# A nanobody against the hydrogenase assembly protein HypC

The binder covers a surface of the bacterial hydrogenase assembly protein HypC made up of the N-terminus, several strands and loops, and part of the C-terminal tail. Nonpolar side chains lie there among polar residues and backbone groups available for hydrogen bonding.

Target sequence: MCLAVPMKVIEINGSLGMGEVGGVKREINLMLLSDIKIGEYVIVHAGSAIQKLDEAEAEKTLSLLREMVEKTNYFPSELLCMNYQ

Starting nanobody: EVQLVESGGGLVQPGGSLRLSCAASGVTFSNSVMGWFRQAPGKGREFVATHFLGLLITRTNYADSVKGRFTISRDNAGNSVYLQMNSLRAEDTAVYYCLFMTPDPEDPWNSIDYWGQGTQVTVSS

Co-folded model of the target and the binder:
């Protein structure tokens, strides 16, 4: 099960980029967005950024993820399929 | 096997309207993105609009160049997507491609992407 997750864009290279959440970095596909800039937040599903988020929305979602990690003993990367073996 | 069939393209005058349709055949399409890209002659393929039908949330997104003029919608079953294009301009002339993206079940951080063959939209006097 892969939840859509907010990530901060930290690198951009053409239609690809690097997103970061909770210290975890993963390559993300940026082809579904226009005019994305480093430092902006996006919601990511199946490795693709599907929408920009404002900072308030991103922070709220991150707070919920932190609660889930504490209650379930899962890391964000595991819950979001970011460390798929 | 997923197949995408686009329709609704054609010739229209500036200021006119067209409605594109894309029907996907296959299994249930929840937790997926459907959408539209376009490609004008001599240019790369450009994002136009997407509809994400997620397990918990539903989202739409538009390229800035089409906001307020184009509307994406998806039928209740989730296997067809539509693009209502209003106030068309010459720069909207392109081949419009339907996209379907779903998580790869063997590696869900990656997607399996399916593309239609395209439908021509020409905006000319």
């Amino acid at each position: 099960m892969c939840l859509a997750v907010p990530m901060k864009v930290i690198e951009i290279n053409g239609s690809l980029g690097m997103g970061e959440v909770g210290g975890v970095k993963r390559e993300i596909n940026l082809m579904l967005l226009s005019d994305i800039k480093i430092g902006e937040y996006v919601i990511v599903h199946a490795g693709s950024a599907i929408q920009k988020l404002d900072e308030a929305e991103a922070e709220k979602t991150l707070s919920l993820l932190r609660e889930m990690v504490e209650k379930t003993n899962y890391f964000p990367s595991e819950l979001l399929c970011m460390n798929y073996q | 096997e997923v197949q995408l069939v686009e329709s609704g393209g054609g010739l229209v005058q500036p200021g006119g309207s067209l409605r594109l349709s894309c029907a996907a055949s296959g299994v249930t399409f929840s937790n997926s993105v459907m959408g539209w890209f376009r490609q004008a002659p001599g240019k790369g393929r450009e994002f136009v609009a997407t509809h994400f039908l997620g397990l918990l949330i539903t989202r739409t997104n538009y390229a800035d160049s089409v906001k307020g003029r184009f509307t994406i919608s998806r039928d209740n079953a989730g296997n067809s997507v539509y693009l209502q294009m209003n106030s068309l301009r010459a720069e909207d002339t392109a081949v419009y491609y339907c996209l379907f993206m779903t998580p790869d079940p063997e590696d869900p951080w990656n997607s399996i992407d399916y593309w239609g063959q395209g439908t021509q939209v020409t905006v000319s006097s």

Every structure and outcome here is computed, and none comes from measurement. Residues are numbered sequentially along each chain, not by an antibody scheme. All mutations are in the binder, and each candidate is built from the running best.

## CDR2 and its neighbors

There is reason to expect that Phe52 to His, with Met101 to Ser, makes binding weaker. In CDR2, Phe52 lies against target Ala4, His45 and Ile50, and histidine keeps only the last two. In CDR3, serine gives up methionine's contact with target Leu32. The lost nonpolar packing may outweigh small gains elsewhere, and the starting design remains the running best.

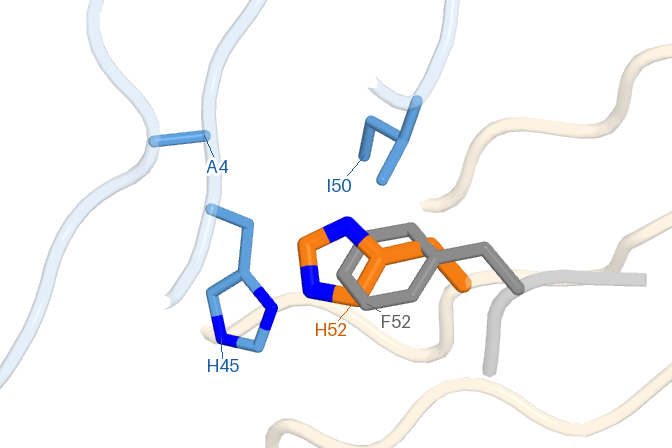
Phe52 to His beside target Ala4, His45 and Ile50, with the old side chain gray, the new one orange and target residues blue. Throughout, dashed lines are the polar contacts of just the one model drawn; some don't hold up in repeat predictions, and the text doesn't count them.

Carrying Thr50 to Val, Leu55 to Ile and Asp104 to Asn, the binder forms a predicted interaction stronger than that of the running best. Leu55 has no steady contact, whereas isoleucine reaches target Met1 and Leu3. Position 50 touches target Leu32 either way, and position 104 in CDR3 stays free. The added hydrophobic contact is a plausible cause, though not isolated. All three mutations carry forward.

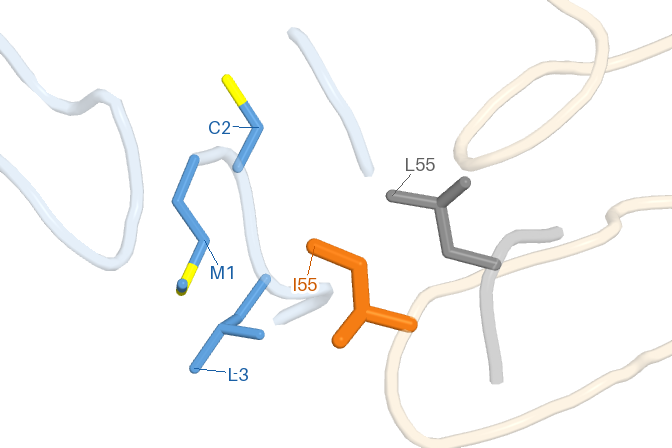
Leu55 to Ile beside target Met1, Cys2 and Leu3.

The variant with Asn31 to Phe, Val50 to Leu and Ile55 to Met is predicted to underperform the running best by a wide margin. It yields no reliable model of the complex. Asn31 in CDR1 hydrogen-bonds to target His45 and the Cys2 backbone, and a phenyl ring cannot replace its polar side chain, but the two CDR2 mutations may also contribute.

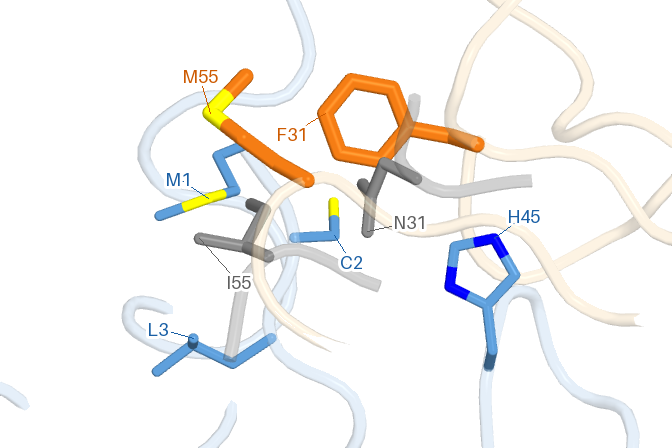
Asn31 to Phe and Ile55 to Met beside target Met1, Cys2, Leu3 and His45.

## CDR3 against the target's strands and tail

Consider Trp109 to Tyr, which worsens predicted binding. Tryptophan contacts target Val5, Met7, Arg26, Val44, Gly47 and Met82, and hydrogen-bonds to the target's Glu27 backbone. Tyrosine keeps a backbone bond to target Gly47 but leaves the strands, lying against target Cys81 and Met82. The larger indole ring appears to fill this mostly nonpolar site better.

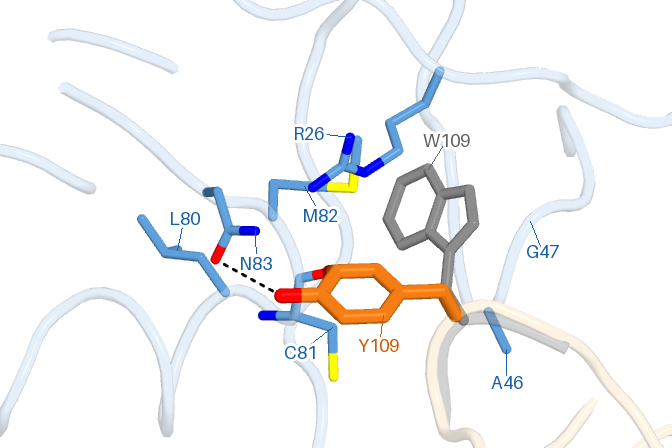
Trp109 to Tyr beside target Arg26, Gly47, Cys81 and Met82.

In this binder, Asn31 to Ala with Trp109 to Lys sharply reduces predicted binding. The binder cannot be placed with confidence. Alanine removes the amide near target His45, while lysine brings a charge to the indole's hydrophobic site. Either could be costly.

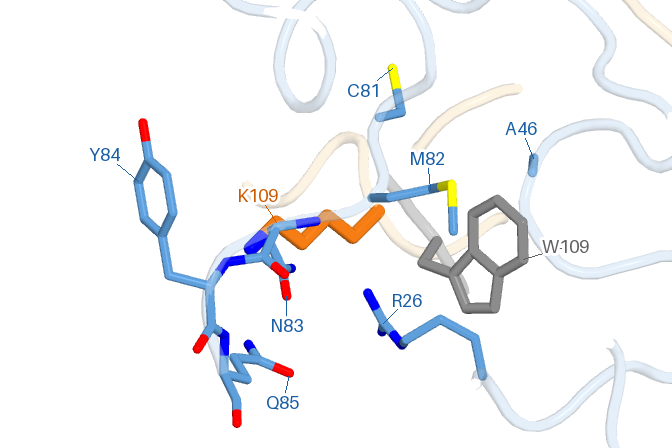
Trp109 to Lys, overlaid on the earlier design's pose, near target Arg26, Ala46, Cys81 and Met82.

There is reason to expect that Leu99 to Pro, Asp107 to Glu and Trp109 to Thr together make binding much weaker. No dependable structure emerges. In the running best, Leu99 only grazes target Leu32 and Asp107 has no lasting contact. Threonine is probably too small to replace the indole, and proline may distort the base of CDR3.

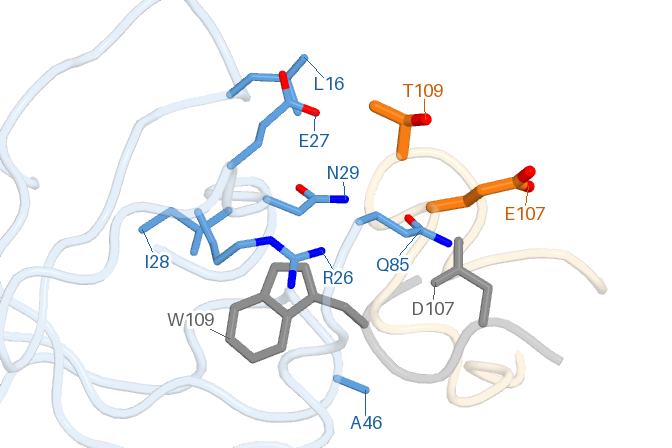
Trp109 to Thr and Asp107 to Glu, overlaid on the earlier design's pose, near target Arg26, Glu27 and Ala46.

## The loops around target Ala4, His45 and Leu32

Carrying Phe52 to Tyr and Asp113 to Gln, the binder forms a modelled interaction stronger than that of the running best. Tyrosine keeps the ring's contacts with target Ala4, His45 and Ile50. Gln113 reaches target Met31, which aspartate does not, and binder Ser111 gains a hydrogen bond to the target's Ala46 backbone. A longer, neutral side chain may suit the methionine, although the mutations are not separated here. Both carry forward.

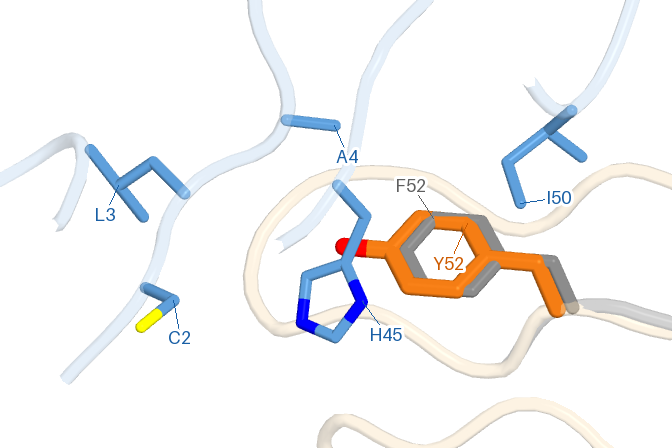
Phe52 to Tyr beside target Ala4, His45 and Ile50.

The variant with Val50 to Thr, Tyr52 to Phe and Ile57 to Leu roughly parallels the running best in predicted binding. Positions 50 and 52 keep their partners. Ile57 in CDR2 rests on target Ala4 and Ile43, which leucine only brushes, so that packing seems dispensable. The running best is unchanged.

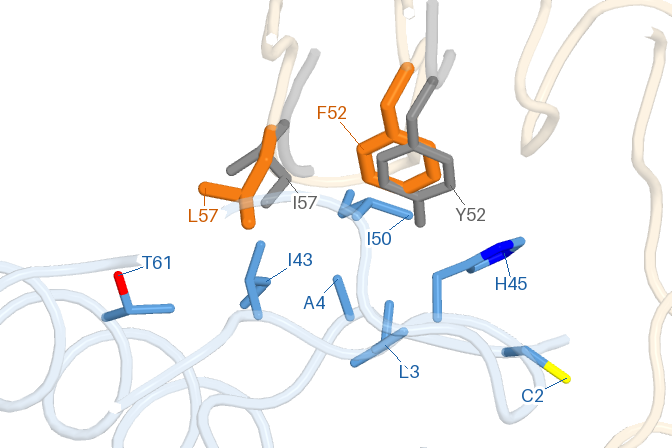
Tyr52 to Phe and Ile57 to Leu beside target Ala4, Ile43, His45 and Ile50.

Consider Tyr52 to Gly, Trp109 to Asp and Asn110 to Tyr, which together greatly worsen computed binding. The complex is too uncertain to read for contacts. Removing two well-packed aromatic rings is a likely cause. Asn110 only skims target Ala46, and the effect of enlarging it is unknown.

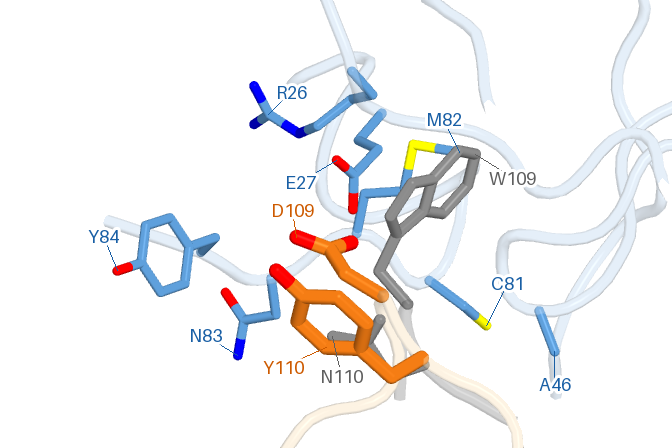
Trp109 to Asp and Asn110 to Tyr near target Arg26, Glu27, Ala46 and Met82.

In this binder, combining Tyr52 to Phe, Ile55 to Leu and Asn110 to Ser reduces predicted binding. Contacts at 52 and 110 hardly change, but leucine holds target Met1 without Leu3. Binder Ile57, Pro103 and Trp109 also lose contact with target Ala4, Cys2 and Ala46, respectively. Isoleucine's branching may fit the target's N-terminus better, though the loss cannot be assigned to one mutation.

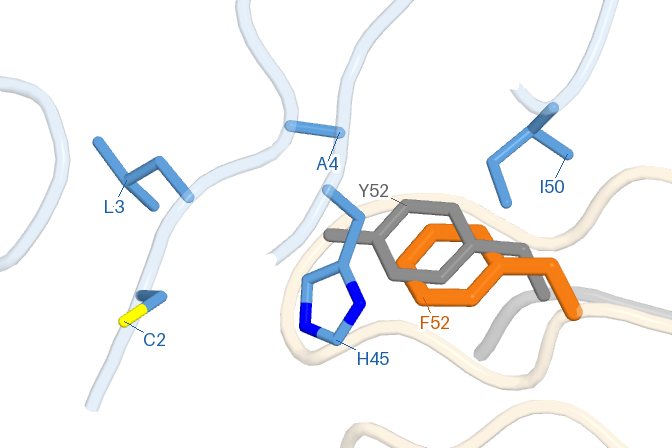
Tyr52 to Phe beside target Ala4, His45 and Ile50.

There is reason to expect that Ile57 to Tyr makes binding neither much stronger nor much weaker. Tyrosine retains target Ala4 and Ile43, reaches target Thr61 and hydrogen-bonds to the Ala4 backbone. These extra contacts bring no evident benefit, and the mutation is not kept.

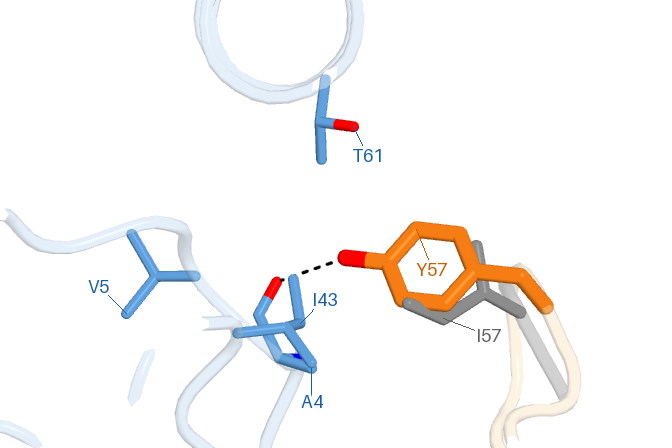
Ile57 to Tyr beside target Ala4, Ile43 and Thr61.

Carrying Tyr52 to Phe and Asn104 to Asp, the binder forms a predicted interaction that about matches that of the running best. Either ring sits against target Ala4, His45 and Ile50, and neither residue at 104 engages the target. The hydroxyl at 52 and the charge at 104 thus seem to matter little. The running best stands.

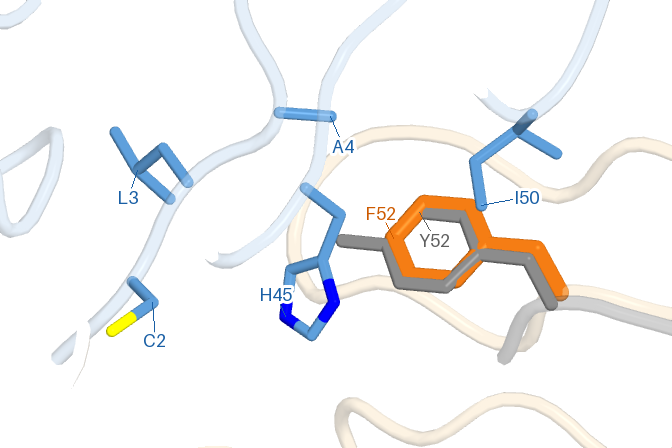
Tyr52 to Phe among target Cys2, Leu3, Ala4, His45 and Ile50.

The Val50 to Thr variant's computed binding is about level with the running best. These similarly shaped side chains both touch target Leu32. Binder Met101 gains contact with that leucine, perhaps offsetting the loss of binder Ile57's contact with target Ala4 and binder Asn61's hydrogen bond to the target's Ile50 backbone. Valine stays.

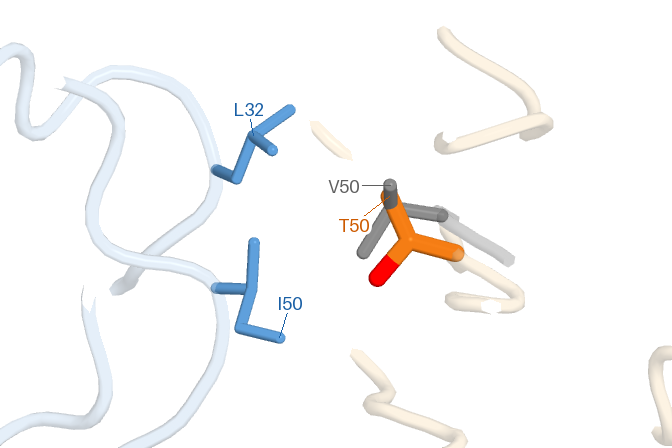
Val50 to Thr beside target Leu32 and Ile50.

## CDR3 and CDR2 near the target's termini

Consider Pro103 to Val with Pro108 to Leu, which is expected to worsen binding severely. In the running best, Pro103 meets target Cys2, His45 and Ala46, and Pro108 meets target Cys81. The candidate has no trustworthy bound arrangement. Proline restricts the backbone, so one or both may hold CDR3 in the shape that presents Trp109.

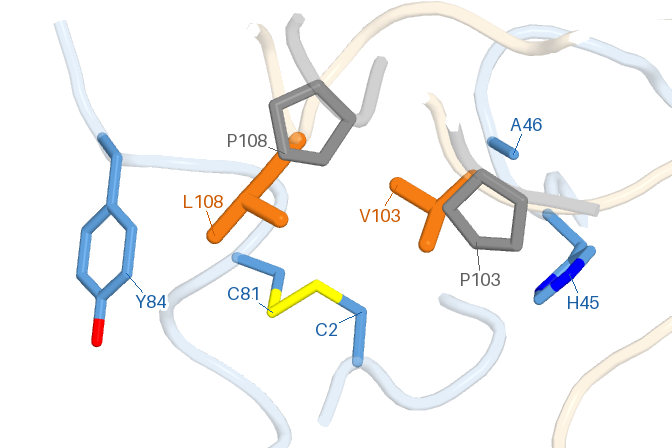
Pro103 to Val and Pro108 to Leu near target Cys2, His45, Ala46 and Cys81.

In this binder, Ile55 to Arg with Asn110 to Val greatly reduces modelled binding. Arginine keeps target Met1 but loses Leu3, while position 110 remains marginal. Binder Pro103 loses target His45 and binder Trp109 loses target Ala46, despite new hydrogen bonds from binder Tyr52 and Ser111. A charge probably suits the nonpolar N-terminal side chains poorly, though valine could also disturb CDR3.

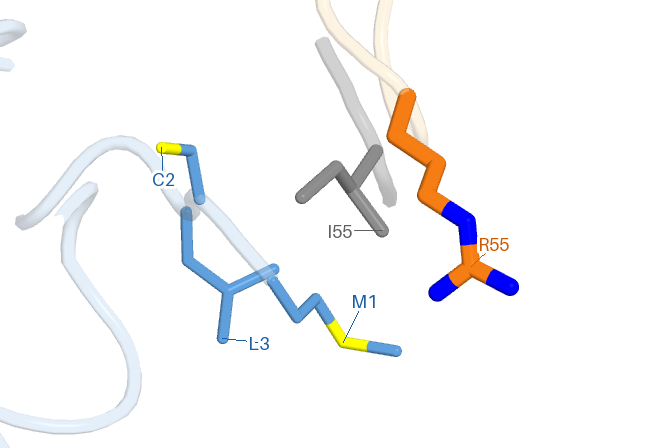
Ile55 to Arg beside target Met1, Cys2 and Leu3.

There is reason to expect that Ile57 to Asn makes binding stronger. Asparagine gives up target Ala4 and Ile43 and makes no steady contact of its own. Binder Arg59 shifts its packing from target Gln51 to Ile43, and binder Asn31 settles against target Cys2. The mutation may let its neighbors fit better, but the contacts do not clearly explain the gain. It is kept.

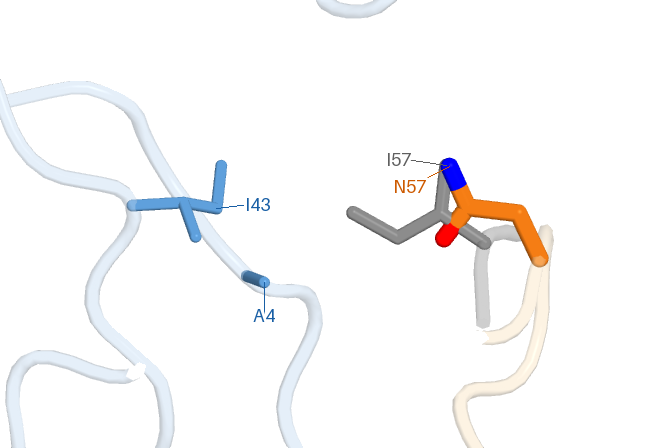
Ile57 to Asn beside target Ala4 and Ile43.

## The whole interface

The best design overall carries Thr50 to Val, Phe52 to Tyr, Leu55 to Ile, Ile57 to Asn, Asp104 to Asn and Asp113 to Gln. Its predicted binding is far better than the starting design's, with moderate confidence in the modelled interface.

Final nanobody: EVQLVESGGGLVQPGGSLRLSCAASGVTFSNSVMGWFRQAPGKGREFVAVHYLGILNTRTNYADSVKGRFTISRDNAGNSVYLQMNSLRAEDTAVYYCLFMTPNPEDPWNSIQYWGQGTQVTVSS

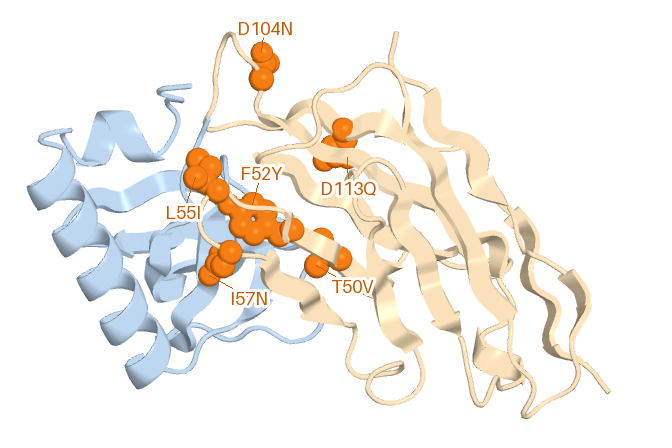
The final complex, with the target pale blue, the binder pale orange and side chains that differ from the start as orange spheres.

The predictions favor tryptophan at binder position 109, against target Met7, Arg26 and Val44, where even tyrosine falls short. They also favor asparagine at 57, where a larger side chain adds nothing evident. Evidence from combined mutations supports isoleucine at 55 for target Met1 and Leu3, phenylalanine or tyrosine at 52 and asparagine at 31 around target His45, glutamine at 113 for target Met31, and prolines at 103 and 108. Position 50 accepts valine or threonine. Binder framework residues Phe37, Phe47 and Trp115 cover the patch at target Met31 and Leu32, but are untested.

The predictions argue against replacing Trp109, putting a charge at 55, shrinking the ring at 52 or removing both of those CDR3 prolines.